Nanobody mutations against the molybdopterin synthase catalytic subunit

A lysine at the end of a helix lay at the heart of this site on the molybdopterin synthase catalytic subunit from Bacteroidota. The binder was a 112-residue nanobody. Every structure and binding outcome here was computed, and none was measured.

Target sequence: MEGNKHLMQGPIPAAFIAEQIGRHSDKLNIGAHAFFLGQVRSDCVEGKTVTAIEYSAYEEMILPVVKTLKEDLFNRFSDLVCLHIWHSIGVVKAGEASLLVIISTGHRKEAFQALEACVELIKEKLPVWKKELFSDGTARWI

Starting nanobody: EVQLVESGGGLVQAGGSLRLSCVASGITLKNKMQAWYRQPPGNERDWVATIVYEFTKYADSVKGRFTVSRDNAKNTLYLQMNSLEPEDTATYYCWDKRSEIWGQGTLVTVSS

Backbone model:
């Protein structure tokens, strides 16, 4: 059984992002790419500092949910050519990347619009959970 | 202002049924991710069920007995609880992923 192609164990490395840019050079109907990189912040909450987030997912739900939200975006944006989503699972330290979205369109206007819409849909619908890990060794589910 | 308000809890005998409601205001629930959690007395909050789009998933302890559903016209999330056991005694909370807001909870007590 293949693993879930939208989930990545640990942080999303910079080299992976470079690799994905290279894979789109043969699509001659693309005029724009837009990238969103979600990064773990080092927030301070009541004297405790977030040092990492631990992400969990129901992998069986990820594929059908991503398929459905991609269909929504392709129906809404006629200029949309490619849409890729990767989310981390496991521990991602503050400063590391946990979400990568790549939007590719014929022209730049819909790239910006579709990226914003996609990130919003992910926040609303992607079945991942997170637990904040704090500097004092405590944790909080959110 | 975003609010989630649970209702429908109460005292029920083992083997009985209850339907919990979670009415949302300030956000629309349709097609988004919501979940039910429960906190047994003196214990941590445990996941019970999740819904997103038409997809649902349940904790092993409630699978086959509980059903999560949503009425989009009423902007309300439901949890139908059948074949209740004393171990189901807990305060039940609804949660919305986008807003990260919890309801205030509704108590379910299952007696022998």
């Amino acid at each position: 059984m293949e693993g879930n192609k939208h989930l990545m164990q640990g942080p999303i490395p910079a080299a992976f992002i470079a690799e994905q840019i290279g894979r789109h050079s043969d699509k001659l109907n693309i005029g724009a790419h837009a990238f969103f990189l979600g990064q773990v912040r080092s927030d301070c909450v009541e004297g405790k500092t977030v040092t990492a987030i631990e992400y969990s997912a129901y992998e069986e739900m990820i594929l059908p949910v991503v398929k459905t939200l991609k269909e929504d975006l392709f129906n809404r944006f006629s200029d949309l050519v490619c849409l890729h989503i990767w989310h981390s699972i496991g521990v991602v330290k503050a400063g590391e990347a946990s979400l990568l979205v790549i939007i590719s369109t014929g022209h730049r206007k819909e790239a910006f619009q579709a990226l914003e819409a996609c990130v919003e849909l992910i926040k609303e619908k992607l079945p991942v959970w997170k637990k904040e890990l704090f500097s004092d060794g405590t944790a909080r589910w959110i | 202002e975003v609010q989630l308000v649970e209702s429908g809890g109460g005292l029920v005998q083992a083997g009985g049924s209850l339907r919990l409601s979670c009415v949302a205001s300030g956000i629309t629930l349709k097609n988004k991710m919501q979940a039910w959690y429960r906190q047994p007395p003196g214990n941590e909050r445990d996941w019970v069920a999740t819904i997103v789009y038409e997809f649902t998933k349940y904790a092993d302890s409630v699978k086959g007995r509980f059903t999560v559903s949503r009425d989009n016209a009423k902007n309300t999330l439901y949890l139908q609880m059948n074949s209740l056991e004393p171990e189901d005694t807990a305060t039940y909370y609804c949660w919305d992923k986008r807003s990260e807001i919890w309801g205030q909870g509704t108590l379910v007590t299952v007696s022998s």

Numbering runs sequentially along each chain and follows no antibody scheme. In the starting model, the nanobody's CDR1 lay against target Glu124, Lys125 and Pro127. CDR2 covered a helix bearing target Met61, Pro64, Val65 and Thr68, while CDR3 formed salt bridges with target Glu120 and Lys130. Each variant carried one nanobody mutation and was compared with the reference, the best design up to that point.

Variant 1. Binding to the target under p.Lys57Phe was predicted to improve. In CDR2, the lysine had packed against target Tyr58 and Met61. The phenylalanine touched only Met61, which framework Trp47 now also reached, while binder Lys97 lost a hydrogen bond to the backbone of target Lys123. An aromatic ring probably suited the nonpolar methionine better than a flexible, charged chain did. This variant became the reference.

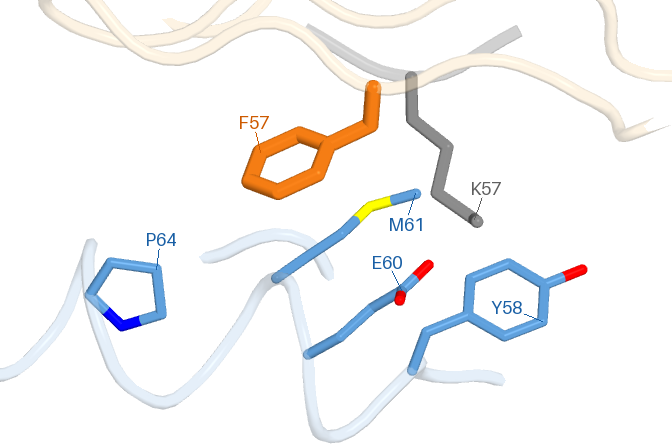
Close-up of p.Lys57Phe with target Tyr58, Glu60, Met61 and Pro64, showing the old side chain in gray, the new one in orange and target residues in blue. Here and below, any dashes link polar atoms that lie close in one sampled model; the text counts only contacts that most of the models share.

Variant 2. Following p.Arg98Tyr, the nanobody was expected to bind about as tightly as the reference. The CDR3 arginine's salt bridge with target Glu120 gave way to a hydrogen bond, and packing against target Lys123 and Glu124 remained. A long, neutral hydrogen-bond donor apparently served as well as a charged one. The reference was unchanged.

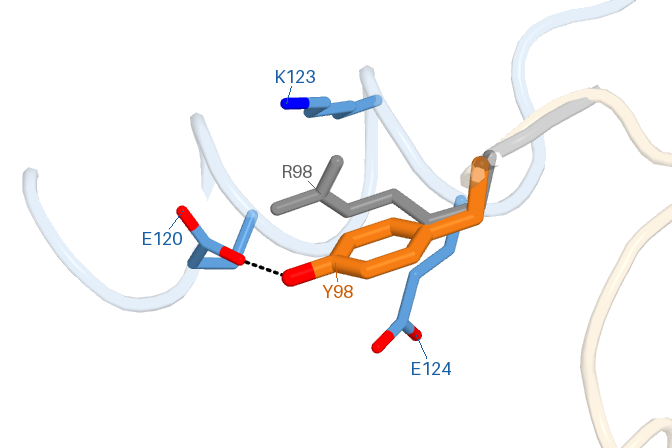
Close-up of p.Arg98Tyr with target Glu120, Lys123 and Glu124.

Variant 3. According to the model, p.Arg98Asn likely diminished binding. The shorter asparagine gave up the salt bridge to target Glu120. It kept the packing on target Glu124 and hydrogen-bonded to Lys123, whose backbone also regained its bond with binder Lys97. On this reference, the new bonds seemingly did not make up for losing Glu120, and the mutation was dropped.

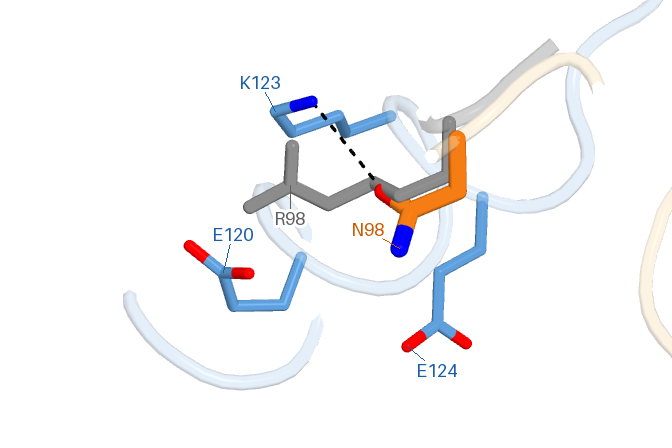
Close-up of p.Arg98Asn with target Glu120, Lys123 and Glu124.

Variant 4. Under p.Lys30Glu, predicted binding was essentially preserved. Neither side chain at this CDR1 position made steady contact with the target, which probably explained why reversing the charge mattered so little. Elsewhere, binder Lys97 lost a hydrogen bond to the backbone of target Leu126 at no evident cost. Lys30 was kept.

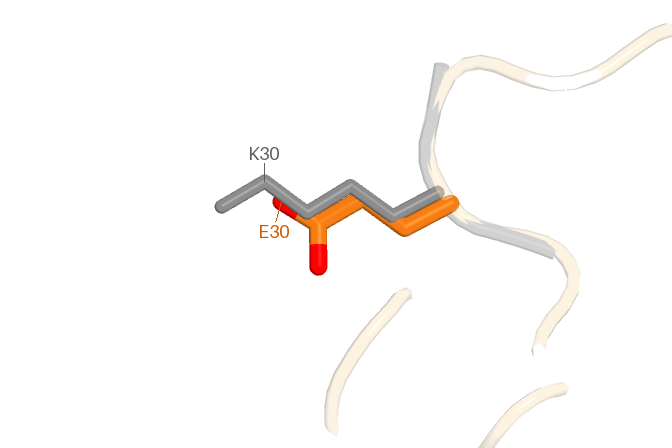
Close-up of p.Lys30Glu, with no target residue near enough to be drawn.

Variant 5. With p.Asn31Thr, the nanobody was predicted to bind more tightly. The CDR1 asparagine had hydrogen-bonded to target Lys125 through its own backbone, whereas the threonine did so through its side chain. A hydroxyl on a short, branched residue may have offered the lysine a well-placed partner with little flexibility to lose. The mutation joined Phe57 in the new reference.

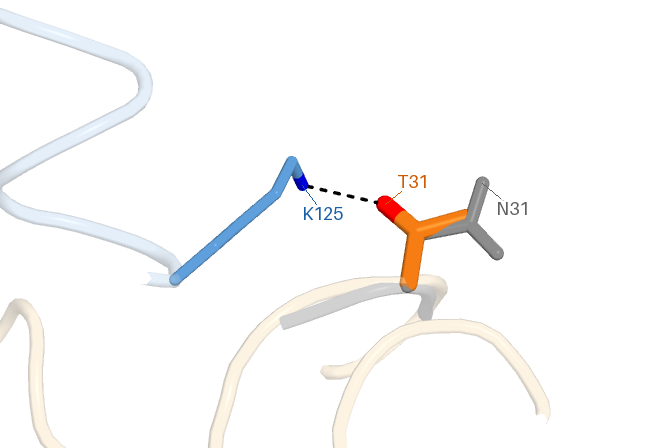
Close-up of p.Asn31Thr with target Lys125.

Variant 6. The model suggested that p.Arg98Tyr, now alongside Thr31, likely had no effect on binding. The arginine had paired with target Glu120 but also sat close to the positive charge of target Lys123. Tyrosine hydrogen-bonded to Glu120 and packed on Lys123 and Glu124, so relief from repulsion may have offset the lost salt bridge. Arg98 stayed.

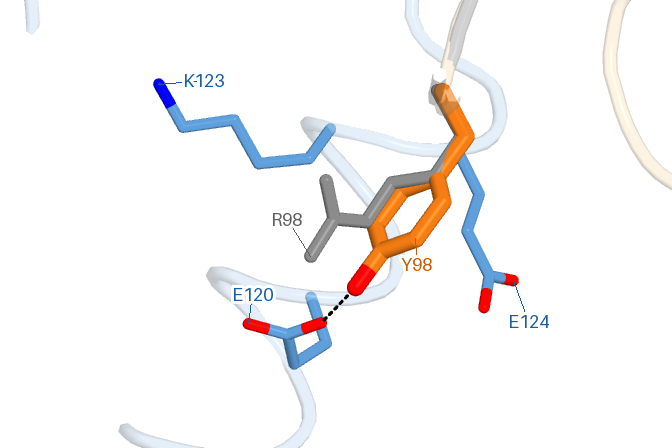
Close-up of p.Arg98Tyr with target Glu120, Lys123 and Glu124.

Variant 7. Binding under p.Lys97Asn was predicted to be severely impaired. The CDR3 lysine had lain against target Lys125 and Leu126, where the helix runs into a loop. Asparagine lost that packing and hydrogen-bonded to the backbone of target Lys123, while binder Thr31 added a backbone bond to Lys125. These bonds were evidently a poor substitute for the lysine's long aliphatic stem or its charge, two features this mutation removed together. The variant was discarded.

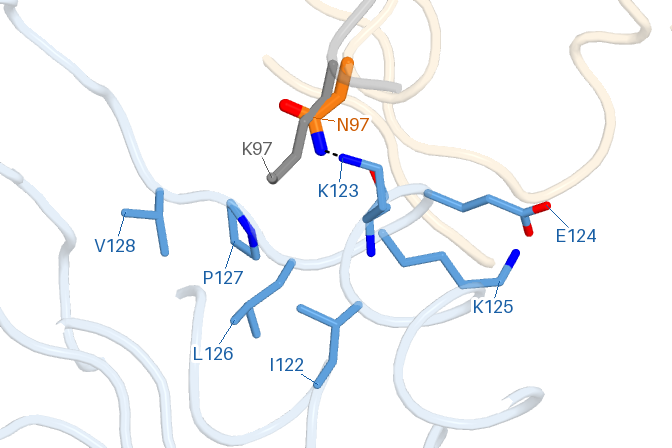
Close-up of p.Lys97Asn with the target stretch from Ile122 to Val128.

Variant 8. Following p.Phe55Tyr, the modelled binding was about as tight as that of the reference. Both rings at this CDR2 position packed on target Pro64 and Val65, and the tyrosine hydroxyl added a hydrogen bond to target Thr68. Such a bond can gain little when it merely replaces bonds to water, which may have been the case here. Phe55 was retained.

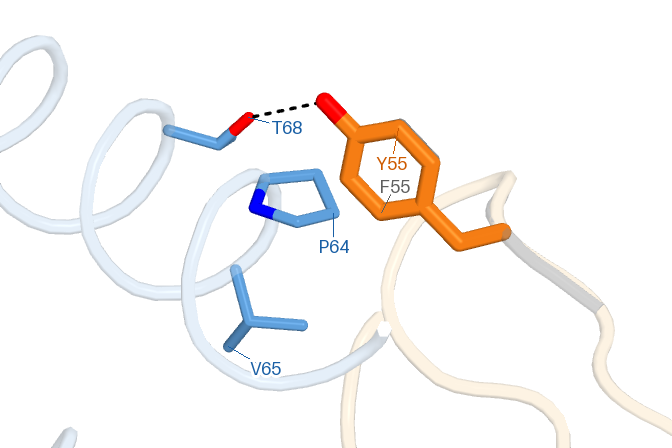
Close-up of p.Phe55Tyr with target Pro64, Val65 and Thr68.

Variant 9. By the model's estimate, p.Met33Glu likely weakened binding. Glutamate kept this CDR1 position's backbone-to-backbone hydrogen bond with target Glu124 and its packing on Lys125 and Pro127, but lost the methionine's contact with target Trp129. Extra packing by binder Trp47 on target Tyr58, and by binder Lys97 on target Lys123 and Glu124, did not compensate. A carboxylate was probably ill suited to the nonpolar proline and tryptophan rings, and Met33 stayed.

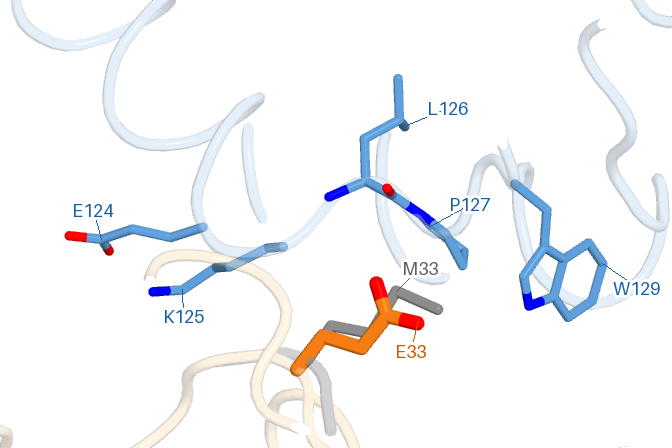
Close-up of p.Met33Glu with target Glu124, Lys125, Leu126, Pro127 and Trp129.

Variant 10. Under p.Thr50Val, predicted binding improved. The CDR2 threonine had only grazed target Trp129, whereas valine packed against it. Framework Trp47 also gained packing and a hydrogen bond with target Tyr58. Valine has nearly the shape of threonine, with a methyl in place of the hydroxyl, so the gain probably came from presenting a fully nonpolar surface to the indole ring. The reference now carried Thr31, Val50 and Phe57.

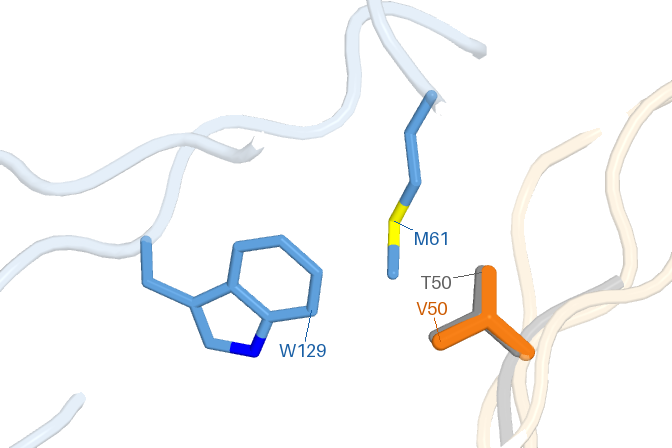
Close-up of p.Thr50Val with target Met61 and Trp129.

Variant 11. With p.Phe55Tyr added to this reference, the nanobody was expected to bind about as tightly as before. The ring again rested on target Pro64 and Val65, and the hydroxyl again reached Thr68. The shared ring packing seemed to matter more than the extra bond, and the reference stood.

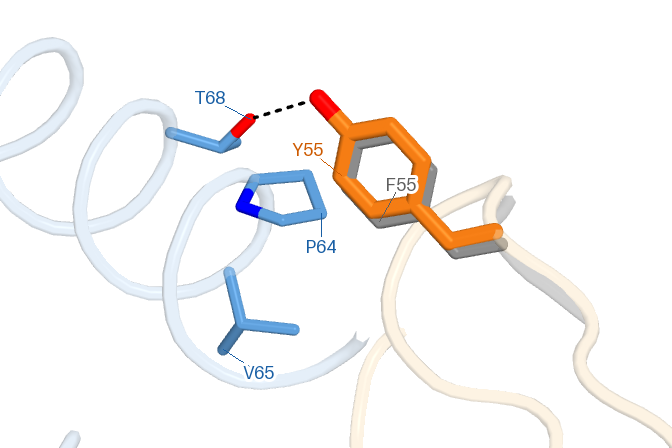
Close-up of p.Phe55Tyr with target Pro64, Val65 and Thr68.

Variant 12. The model indicated that p.Arg98Asn likely left binding unchanged in this background. Asparagine lost both the salt bridge to target Glu120 and the like-charge approach to Lys123. It packed on target Lys123 and Glu124 and bonded to Lys123 through its own backbone. Binder Lys97 traded packing on target Lys125 for hydrogen bonds to the backbone of Ile122 and Lys123. The contacts did not clearly explain why the mutation cost less than in variant 3, but the Glu120 contact was apparently not always needed. Arg98 was kept.

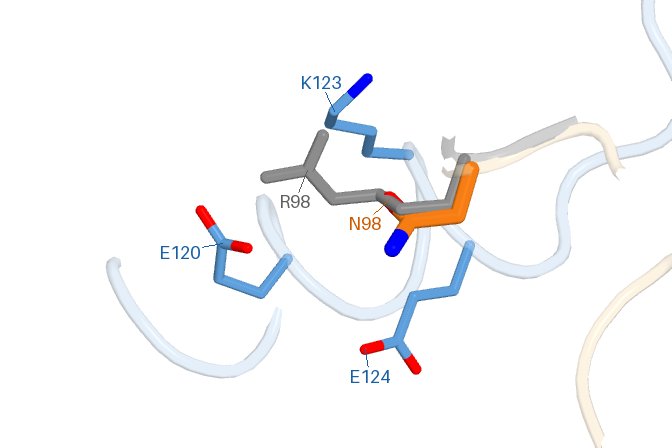
Close-up of p.Arg98Asn with target Glu120, Lys123 and Glu124.

Variant 13. Binding under p.Val50Ala was predicted to be impaired. Valine had packed on target Trp129, but alanine made no steady contact with the target. Binder Lys97 shifted as in variant 12, where binding had been predicted to hold, so the lost tryptophan contact was the likelier cause. Nonpolar character without enough bulk seemed insufficient, and Val50 stayed.

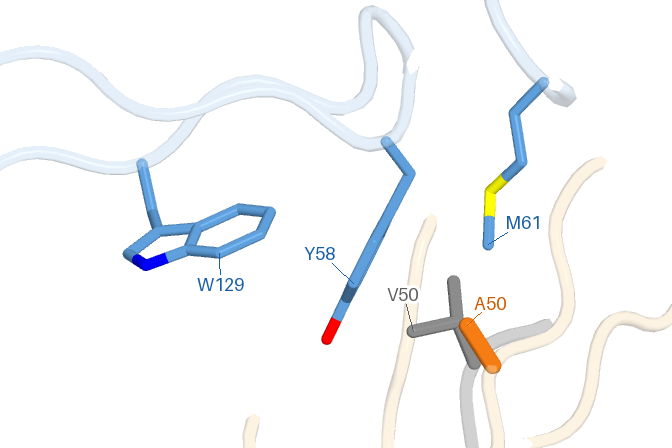
Close-up of p.Val50Ala with target Tyr58, Met61 and Trp129.

Variant 14. Following p.Arg98Tyr on the Val50 reference, the nanobody was predicted to bind about equally well. Tyrosine once more replaced the salt bridge to target Glu120 with a hydrogen bond, removed the positive charge near Lys123, and kept the packing on Lys123 and Glu124. The exchange again appeared to balance, and it was not adopted.

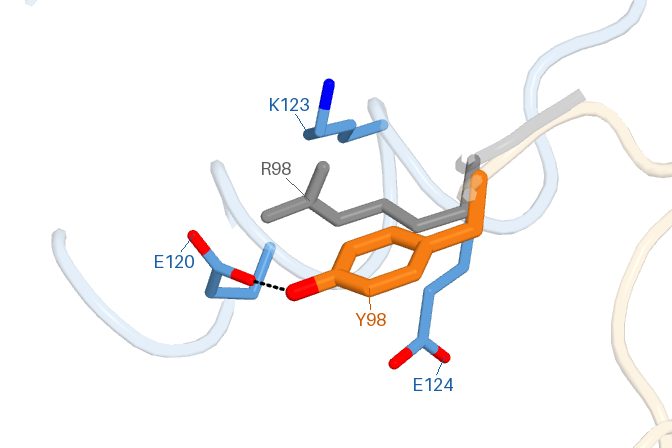
Close-up of p.Arg98Tyr with target Glu120, Lys123 and Glu124.

Variant 15. In the model, p.Val50Gly likely diminished binding. Without a side chain, the position lost its contact with target Trp129, and its surroundings rearranged. Binder Trp95, Phe55 and Phe57 picked up target Trp129, Met61 and Tyr58, respectively. Meanwhile binder Trp47 lost its hydrogen bond to Tyr58 and its packing on Met61, and binder Val52 left target Val65. The neighbours apparently could not make good the missing valine, which was retained.

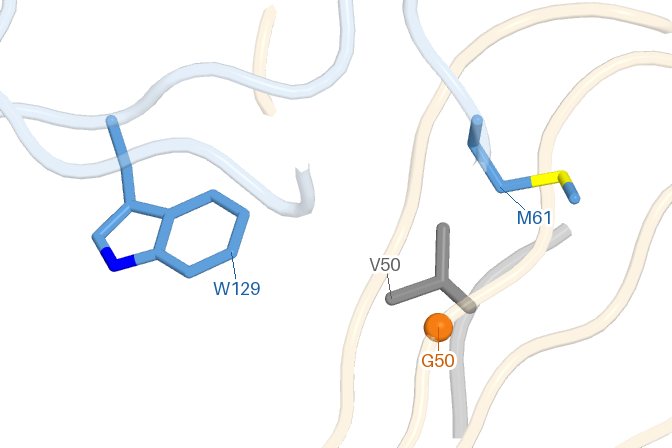
Close-up of p.Val50Gly with target Met61 and Trp129.

Variant 16. Under p.Phe57Lys, which restored the starting residue, predicted binding was impaired. Phenylalanine had packed on target Met61; lysine touched Met61 and Tyr58 and added a salt bridge with target Glu60. Binder Met33 and Val50 gained contact with Tyr58, and Val50 with Met61. However, target Trp129 lost its packing with Met33 and its hydrogen bond with framework Tyr37, and binder Trp47 came off Met61. The salt bridge seemingly did not repay that disruption, so Phe57 stayed.

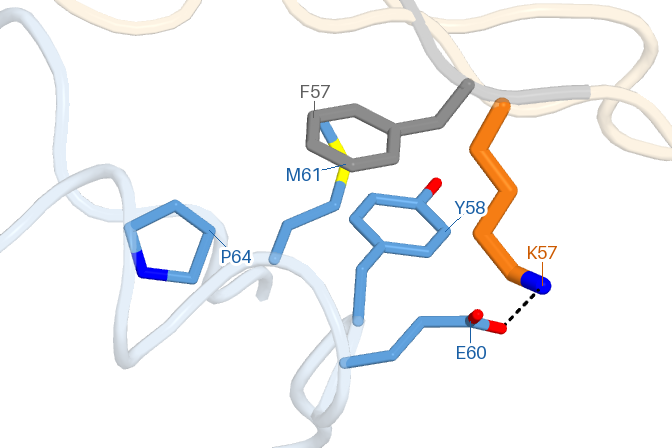
Close-up of p.Phe57Lys with target Tyr58, Glu60, Met61 and Pro64.

Variant 17. With p.Phe57Ser, the nanobody was expected to bind less tightly. Serine still touched target Met61, but binder Met33 and Tyr37 again lost target Trp129, and binder Trp47 again lost Met61. Met33, Tyr37 and Val50 made new contacts with target Tyr58. Since a long charged residue and a small polar one caused the same losses, the phenyl ring probably helped seat the surrounding interface. The mutation was dropped.

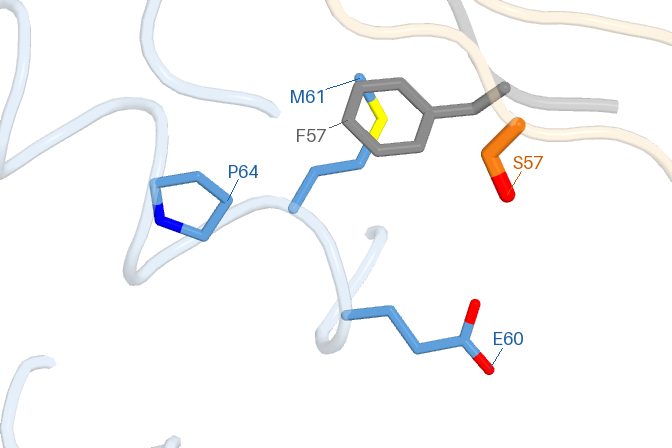
Close-up of p.Phe57Ser with target Glu60, Met61 and Pro64.

The best design overall was variant 10, p.Asn31Thr/p.Thr50Val/p.Lys57Phe. It was predicted to bind far better than the starting nanobody, and its interface was modelled with confidence.

Final nanobody: EVQLVESGGGLVQAGGSLRLSCVASGITLKTKMQAWYRQPPGNERDWVAVIVYEFTFYADSVKGRFTVSRDNAKNTLYLQMNSLEPEDTATYYCWDKRSEIWGQGTLVTVSS

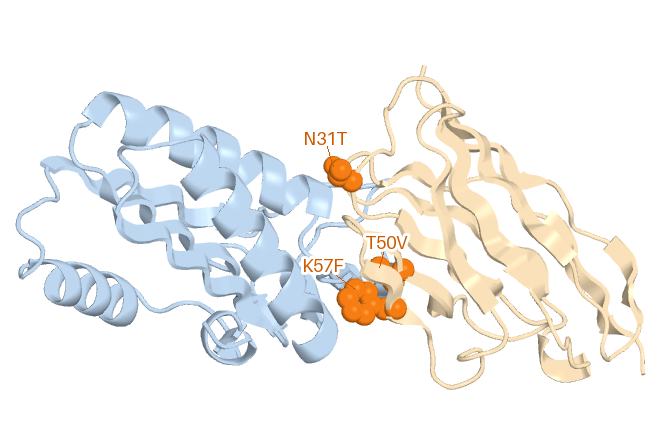
The whole final complex, with the target in pale blue, the nanobody in pale orange and the side chains that differ from the start as orange spheres.

Taken together, the predictions favored nonpolar packing around target Met61 and Trp129. On the binder, this meant an aromatic ring at 57, valine at 50 and methionine at 33, supported by framework Trp47 and Tyr37. Around target Lys125, they favored a hydroxyl at binder position 31 and the long lysine at 97, whose replacement caused the largest predicted loss. Binder Val52 and Tyr53 also packed on target Lys125 and Val65, and binder Glu100 paired with target Lys130, but these were never varied.

Other binder positions were more forgiving. Position 55 accepted phenylalanine or tyrosine over target Pro64 and Val65, and position 30 accepted either charge. Position 98 fared most consistently with arginine or tyrosine, both long enough to reach target Glu120. The predictions argued against lysine or serine at 57, threonine or the smaller alanine and glycine at 50, glutamate at 33 and asparagine at 97. In general, they did not favor giving up close packing for an extra hydrogen bond or salt bridge.